The target is signal peptidase I from unclassified Candidatus Omnitrophota.

Target sequence: MLFFLFVISPSQLIGSYVKSNVIEAYKIPSGTMMPTLMIGDRIFVNKTIYKQSEPKRGDVAVFIAPDKFDKNYIKRVVGLPGETIEIKDGKALINGVVITEPAVFRKNHYYNAGEYAKAGQPVKIPEDSYFVLGDNSGASKDSRYLGFIPRKSFIGKATKIFYPFNRSSPIN

Starting minibinder: DEELEKDVKFFLELKEAVANKNGETLTAEDIAKIREAAESGIDALFDLFDEFLARVDPELAKFLKFSRILEDE

A model of the two together, with the target as the first chain:
């Protein structure tokens, strides 16, 4: 029962879902999104959704790496265009308010580091860009170091871990 | 052993869905190749499927690929 609520079966994937969406499977090579994504996880990325809608706060997104254009990075969207972001006491603040939804923002601990997340220094996100963080802050090279991720760099939304099967679940 | 059977079931269902979409059915040889690949490891199954899809339904292969790796820091 839970499987049908949050998981796409092989026949459903081939029969109807792919016709409406471009879906790519990726192997996760690093721990930057731990514990959300573990090394060796295989995930589905929907490459159609960002042609139809904007990245939302809390999305786990794949985008072209700003420092290595032949590479794709995966991080969580935390700050949206036009917002002011600060990391304080291990939490992300948007326009001066600690974000608590989705639940992962309550669980994550974010470190002040890099040019764009110095303690006591909120930064304004450009109107065409996003601020992204890895769920595993100590092991993630994210917007704290890379700066703002342009809207045009976004490739797709990571929606589901499908392998290994004992980790199969929606990505939240 | 249990994990191997789950892997075989998943890829068998995927190949069946593609074959049926294209007016075909899987053979005993197809099933044996899936089991052989599963014994070599999950990466071999993903590679086998991507090769199968590219051959049988190249239009669908533009929209579904399993053998990609993220580069991430």
């Amino acid at each position: 029962m839970l499987f049908f609520l949050f998981v796409i079966s092989p026949s459903q994937l081939i029969g109807s879902y792919v016709k409406s969406n471009v879906i790519e499977a990726y192997k996760i090579p690093s721990g930057t999104m731990m514990p959300t994504l573990m090394i060796g996880d295989r995930i589905f990325v929907n490459k159609t959704i960002y042609k139809q809608s904007e990245p939302k706060r809390g999305d786990v997104a794949v985008f072209i790496a700003p420092d290595k254009f032949d590479k794709n990075y995966i991080k969580r969207v935390v700050g949206l265009p036009g917002e002011t972001i600060e990391i304080k006491d291990g939490k992300a603040l948007i326009n001066g308010v600690v974000i608590t939804e989705p639940a992962v923002f309550r669980k994550n601990h974010y470190y002040n580091a890099g040019e764009y997340a110095k303690a006591g220094q909120p930064v304004k996100i450009p109107e065409d860009s996003y601020f992204v963080l890895g769920d595993n802050s100590g092991a993630s090279k994210d917007s704290r170091y890379l700066g703002f991720i342009p809207r045009k760099s976004f490739i797709g939304k990571a929606t589901k871990i499908f392998y290994p099967f004992n980790r199969s679940s929606p990505i939240n | 052993d249990e994990e191997l059977e789950k892997d075989v079931k998943f890829f068998l269902e995927l190949k069946e869905a593609v074959a049926n979409k294209n007016g075909e059915t899987l053979t005993a040889e197809d099933i044996a190749k899936i089991r052989e690949a599963a014994e070599s490891g999950i990466d071999a199954l993903f590679d086998l499927f991507d090769e199968f899809l590219a051959r049988v339904d190249p239009e669908l292969a533009k929209f579904l690929k399993f053998s990609r790796i993220l580069e991430d820091e």

Every structure and binding effect described here is computed, not measured.

Round 1 makes L64M and E71D in the binder's C-terminal tail. Leu64 grazes the target's Leu13 and Ile14, and Glu71 forms a salt bridge with target Lys71. The variant is predicted to show stronger binding than the starting design and becomes the running best. Met64 has no settled contact, while Asp71 keeps the salt bridge and adds a backbone hydrogen bond to target Asn72. Neither mutation can be credited alone.

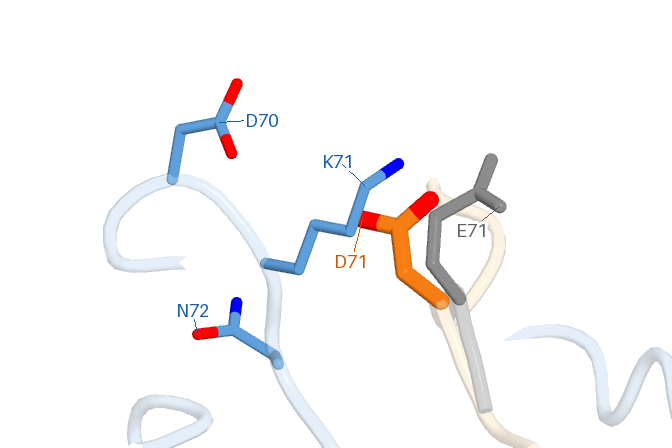
E71D beside target Asp70, Lys71 and Asn72, with the old side chain gray, the new one orange and target residues blue. In every panel, a dashed line is a polar contact in that particular model; the description keeps to bonds found in a majority of the models.

Round 2 makes F10W in helix 1, where Phe10 rests on target Phe165. The sequence containing F10W is predicted to bind more tightly and is carried forward. Trp10 lies against the target's Pro10, Leu13 and Phe165 and hydrogen-bonds to the backbone of its Ile8. The larger ring probably covers this nonpolar patch better, and it offers an NH donor that phenylalanine lacks.

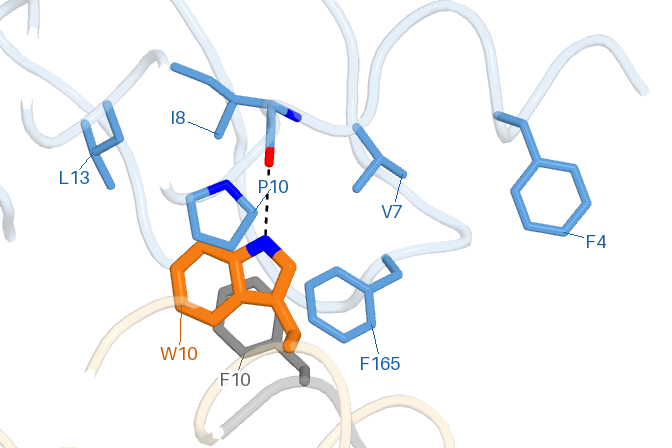
F10W with target Ile8, Pro10, Leu13 and Phe165.

Round 3 pairs A17E with S67N. Ala17, in helix 1, touches target Ile14, and Ser67, in the tail, has no lasting partner. Swapped into the running best, the pair greatly impairs predicted binding and is dropped. Glu17 meets the target's Pro10 and Ser11 instead of Ile14, and Asn67 hydrogen-bonds to target Arg42. A charge beside a hydrophobic patch may cost more than the new bond returns, though either mutation could be responsible.

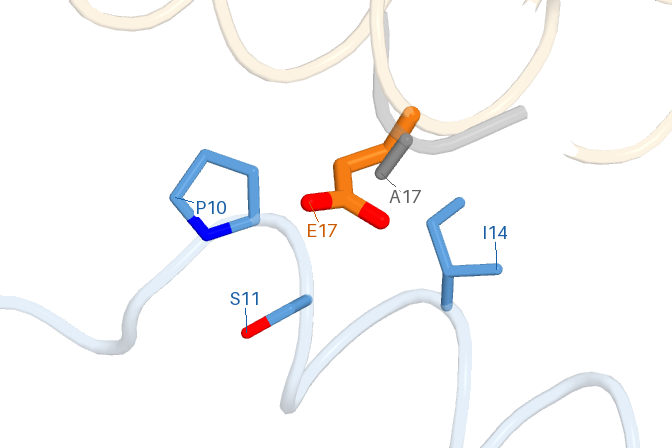
A17E with target Pro10, Ser11 and Ile14.

Round 4 makes L70P. Leu70, in the tail, sits among the target's Tyr26, Pro29, Val62, Asn72 and Ile74, and its backbone hydrogen-bonds to that of target Lys27. The binder bearing L70P is predicted to engage the target far less tightly than the running best does and is set aside. No reliable bound structure emerges. Proline lacks a backbone NH and has less reach than leucine, so it may spoil both the pairing and the packing.

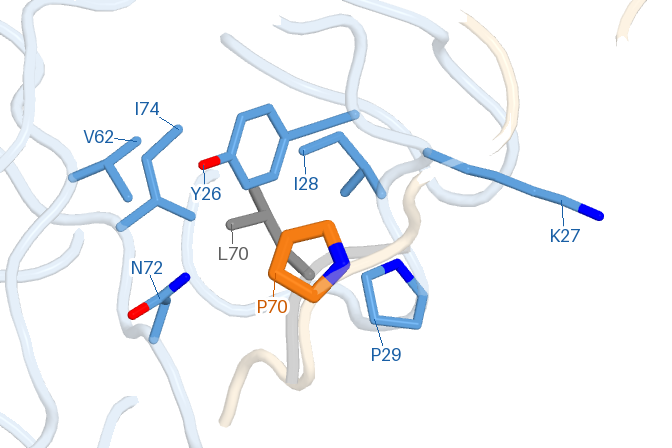
L70P with target Tyr26, Lys27, Pro29, Val62 and Ile74.

Round 5 makes L70W, replacing the same leucine in the same pocket. In this binder, L70W sharply reduces modelled binding, so Leu70 stays. The variant cannot be placed with confidence. Tryptophan is plausibly too bulky here, suggesting that shape matters as well as hydrophobicity.

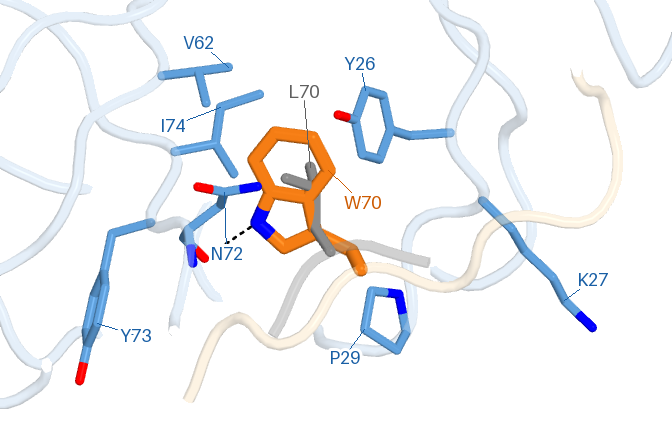
L70W with target Tyr26, Pro29, Val62, Asn72 and Ile74.

Round 6 combines W10F with I69T. Trp10 contacts the target's Ile8, Pro10, Leu13 and Phe165, and Ile69, in the tail, leans on target Lys27 and Pro29. Of the two designs, the better predicted binder is the running best, which stands. Thr69 keeps both partners, but Phe10 gives up the Ile8 hydrogen bond and the Leu13 contact. The binder's Lys6 and Asp7 also lose their packing on target Phe165 and Tyr163. This agrees with round 2, although I69T may contribute.

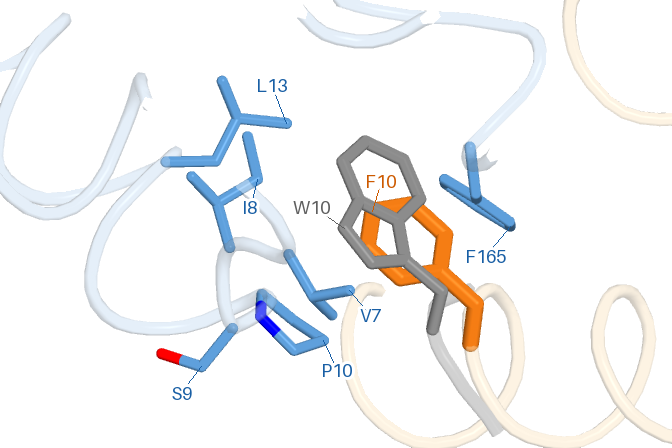
W10F with target Ile8, Pro10, Leu13 and Phe165.

Round 7 makes K6M and I42P. Lys6, in helix 1, touches target Phe165, and Ile42, in helix 3, touches target Tyr163. The variant is expected to show stronger binding than the running best and replaces it. Met6 reaches the target's Phe4 and Val7 as well as Phe165, while Pro42 stays on Tyr163. Methionine likely suits this oily surface better than lysine does, but the proline could also help.

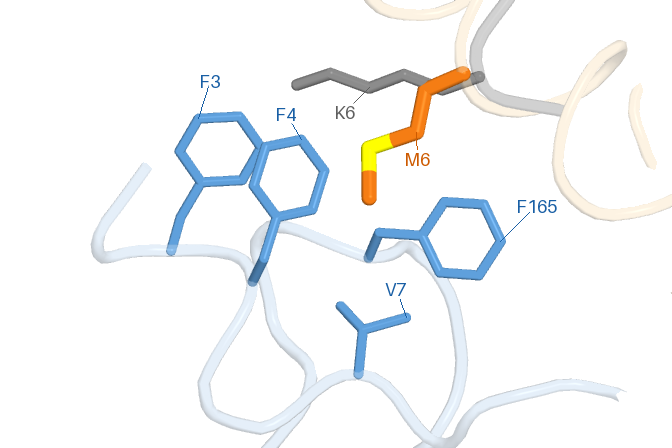
K6M with target Phe3, Phe4, Val7 and Phe165.

Round 8 makes F46I in helix 3, where Phe46 nestles against the target's Arg42, Phe162 and Tyr163. The sequence containing F46I is predicted to bind much more loosely and is discarded. Its bound position is uncertain. A shorter, branched side chain probably cannot replace the ring's fit against two aromatics and an arginine.

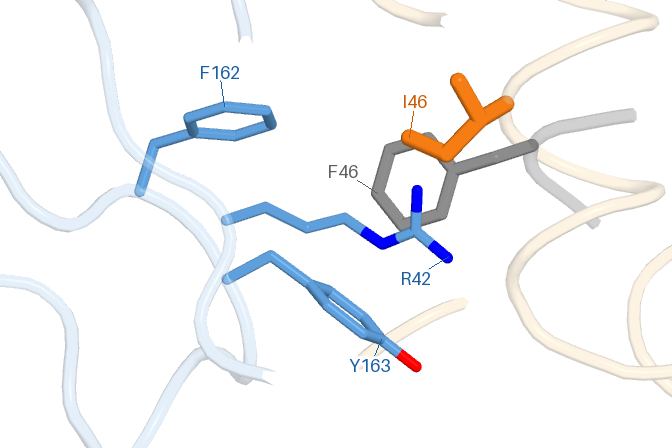
F46I with target Arg42, Phe162 and Tyr163.

Round 9 pairs P42S with E73Y. Pro42 touches target Tyr163. Glu73, the binder's last residue, forms salt bridges with the target's Lys68 and Lys141, rests on its Tyr73 and lies near its like-charged Asp67. Swapped into the running best, the pair severely impairs computed binding and is not kept. Ser42 still meets Tyr163, and the new tyrosine keeps backbone hydrogen bonds to target Lys75 and Lys141. Both salt bridges vanish, a likely but unisolated cause.

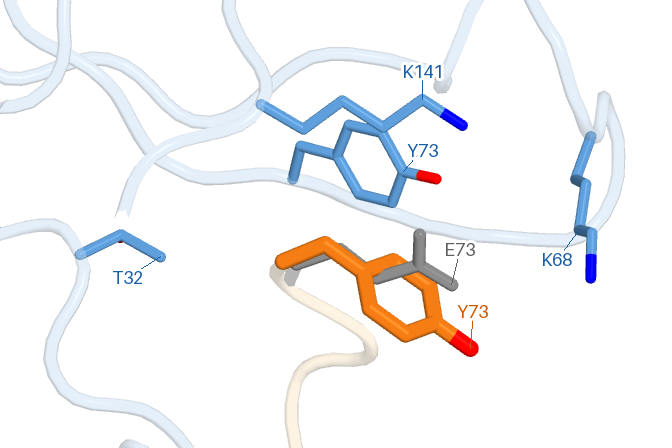
E73Y with target Thr32, Lys68, Tyr73 and Lys141.

Round 10 makes E73S alone, at the glutamate that bridges target Lys68 and Lys141. The binder bearing E73S is expected to engage the target far less tightly than the running best does, so Glu73 stays. There is no dependable structure to inspect, but serine presumably lacks the charge and reach to hold those lysines.

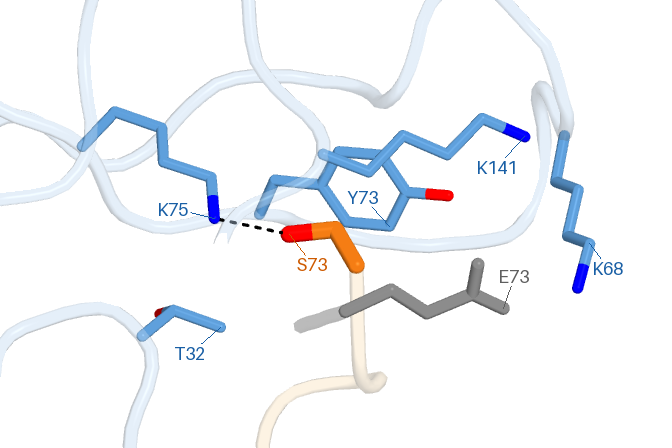
E73S with target Lys68, Tyr73, Lys75 and Lys141.

Round 11 makes the reversion D71E. Asp71 now touches target Lys71 and hydrogen-bonds to the backbone of target Asn72. In this binder, D71E leaves predicted binding about the same, and Asp71 is retained. Glu71 trades those hydrogen bonds for a salt bridge to Lys71, and some neighboring tail contacts lapse. The exchanges may roughly cancel. This hints that L64M mattered in round 1, though the background has since changed.

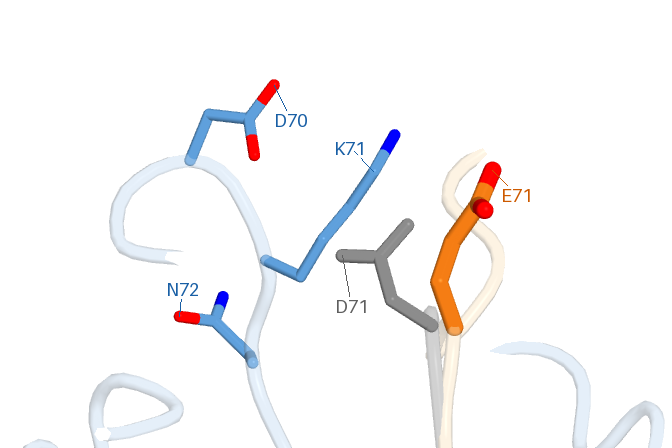
D71E with target Asp70, Lys71 and Asn72.

Round 12 combines F46W with E73D. Phe46 lies against the target's Arg42, Phe162 and Tyr163, and Glu73 pairs with target Lys68 and Lys141. Between the running best and this variant, the better predicted binder is by far the running best, which stands. The variant yields no trustworthy complex. Tryptophan may crowd its site, or aspartate may fall short of the lysines.

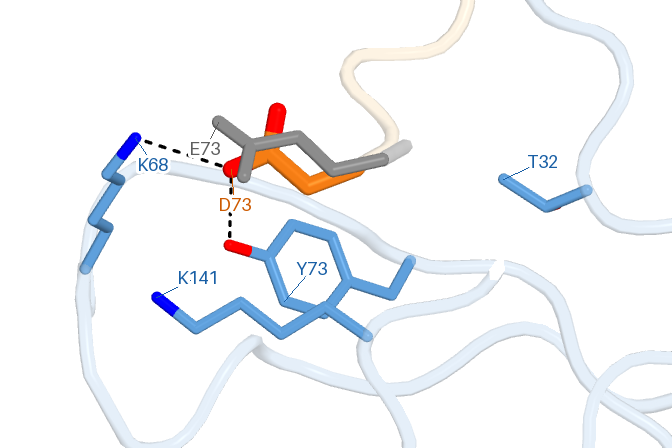
E73D with target Thr32, Lys68, Tyr73 and Lys141.

Round 13 makes F66L and R68Q in the tail. Phe66 fits against the target's Leu13, Ala25 and Phe162. Arg68 forms a salt bridge with target Glu24, rests on Tyr26 and pairs backbones with Lys27. The variant is predicted to show much weaker binding than the running best and is dropped. Its placement is unresolved, so lost aromatic packing and lost charge are only possible explanations.

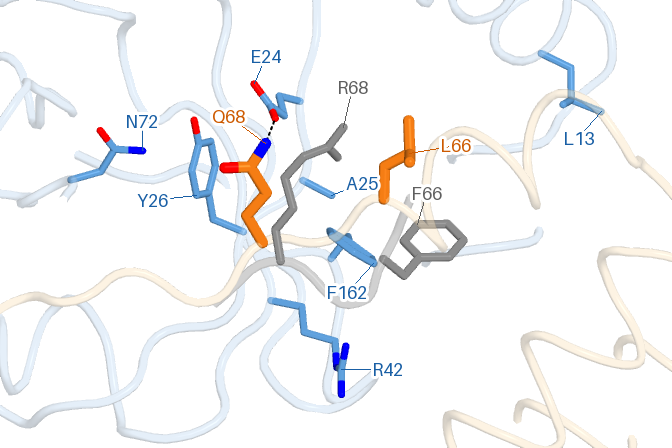
F66L and R68Q with target Leu13, Glu24, Ala25, Tyr26 and Phe162.

Round 14 pairs W10L with E73L. Trp10 covers the patch around target Pro10 and Phe165, and Glu73 holds target Lys68 and Lys141. The sequence containing both is modelled as binding far more loosely and is set aside. The binder shifts, and Leu10 keeps only the Phe165 contact. Leu73 touches the target's Tyr73, Lys141 and Leu146 without salt bridges, and the binder's Met6 and Glu13 lose contacts too. Both ends of the binder probably lose their grip.

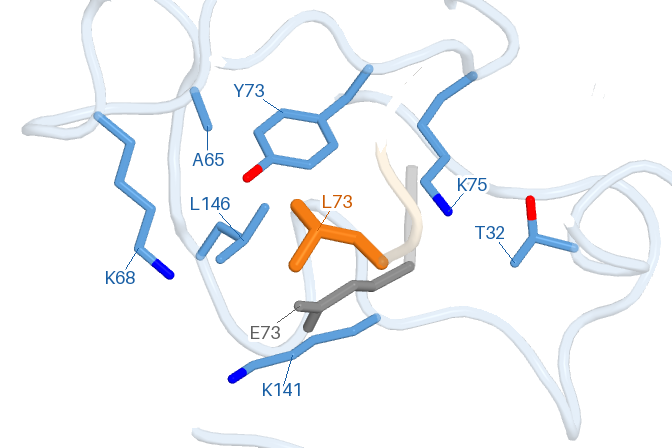
E73L with target Lys68, Tyr73, Lys141 and Leu146.

Round 15 makes D43K and L70V. Asp43, in helix 3, forms salt bridges with the target's Lys27 and Arg42, and Leu70 occupies the pocket by target Val62 and Ile74. Swapped into the running best, the pair greatly impairs predicted binding and is discarded. The new contacts cannot be read reliably. Lysine may repel the two basic residues, and valine may underfill the pocket.

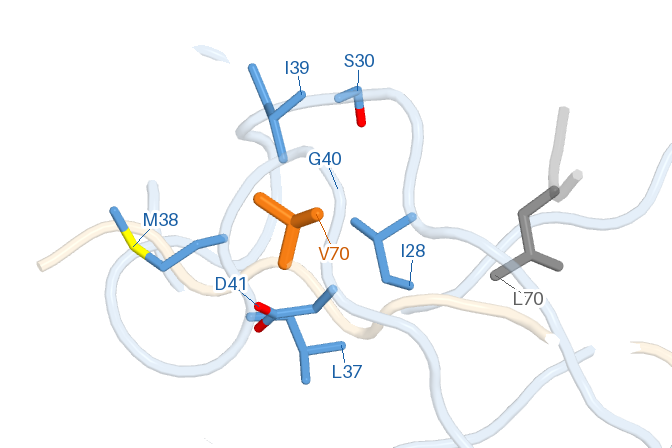
L70V, with the variant laid onto the earlier design's pose, and target Ile28, Ser30, Leu37, Met38 and Ile39.

Round 16 combines D7W with F66M. Asp7, in helix 1, hydrogen-bonds to target Tyr163, and Phe66 contacts the target's Leu13, Ala25 and Phe162. The binder bearing both is predicted to engage the target much less tightly than the running best does and is not kept. No convincing bound arrangement appears. Losing either the aspartate's hydrogen bond or the phenylalanine ring could account for this.

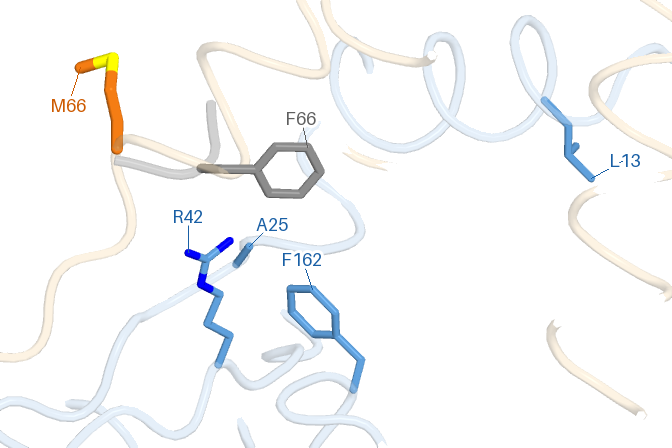
F66M with target Leu13, Ala25, Arg42 and Phe162.

Round 17 makes M64W and I69Y. In the running best, Met64 lies on the target's Leu13, Ile14 and Tyr17, and Ile69 on its Lys27 and Pro29. In this binder, the pair reduces predicted binding and is dropped. Trp64 keeps Leu13 but turns toward target Ile23, Ala25 and Phe44, while Tyr69 retains only Lys27. Binder Arg68 also loses its salt bridge to target Glu24. The larger rings may push the tail out of place.

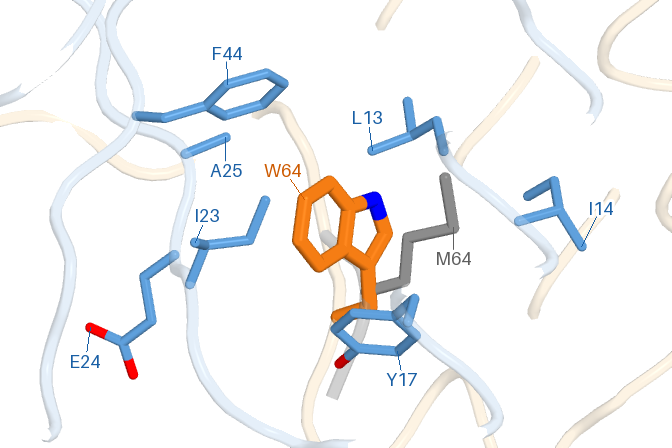
M64W with target Leu13, Ile14, Tyr17, Ile23, Ala25 and Phe44.

The overall best is the round 7 design, carrying K6M, F10W, I42P, L64M and E71D. It is predicted to bind far better than the start, with a confidently modelled interface.

Final sequence: DEELEMDVKWFLELKEAVANKNGETLTAEDIAKIREAAESGPDALFDLFDEFLARVDPELAKFMKFSRILDDE

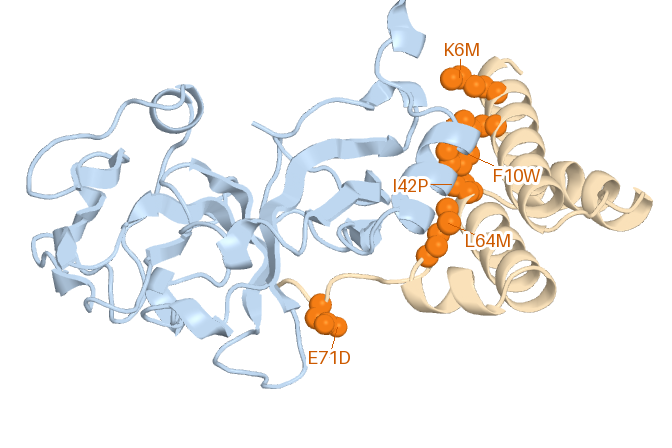
The final complex, with the target pale blue, the binder pale orange and side chains that differ from the start as orange spheres.

The predictions favor a binder whose helices cover the target's nonpolar surface. Tryptophan at binder position 10 is the clearest gain, combining packing with a hydrogen bond to the target backbone. Phenylalanine suits position 46, against target Phe162 and Tyr163. The binder's Met6, Pro42 and Met64 supply nonpolar contacts, and its Asp7 and Asp43 polar ones, though the evidence for these comes only from paired mutations.

Along the tail, the predictions favor backbone pairing with target Lys27, a pocket-fitting leucine at position 70, and a glutamate at 73 reaching target Lys68 and Lys141. Paired mutations also point to keeping binder Phe66 and Arg68. Binder Asp72, never mutated, forms a salt bridge with target Lys75, while position 71 accepts either acid. The predictions argue against proline or tryptophan at 70, isoleucine at 46 and an uncharged residue at 73, and more tentatively against an acid at 17, a base at 43 and bulky rings at 64 and 69.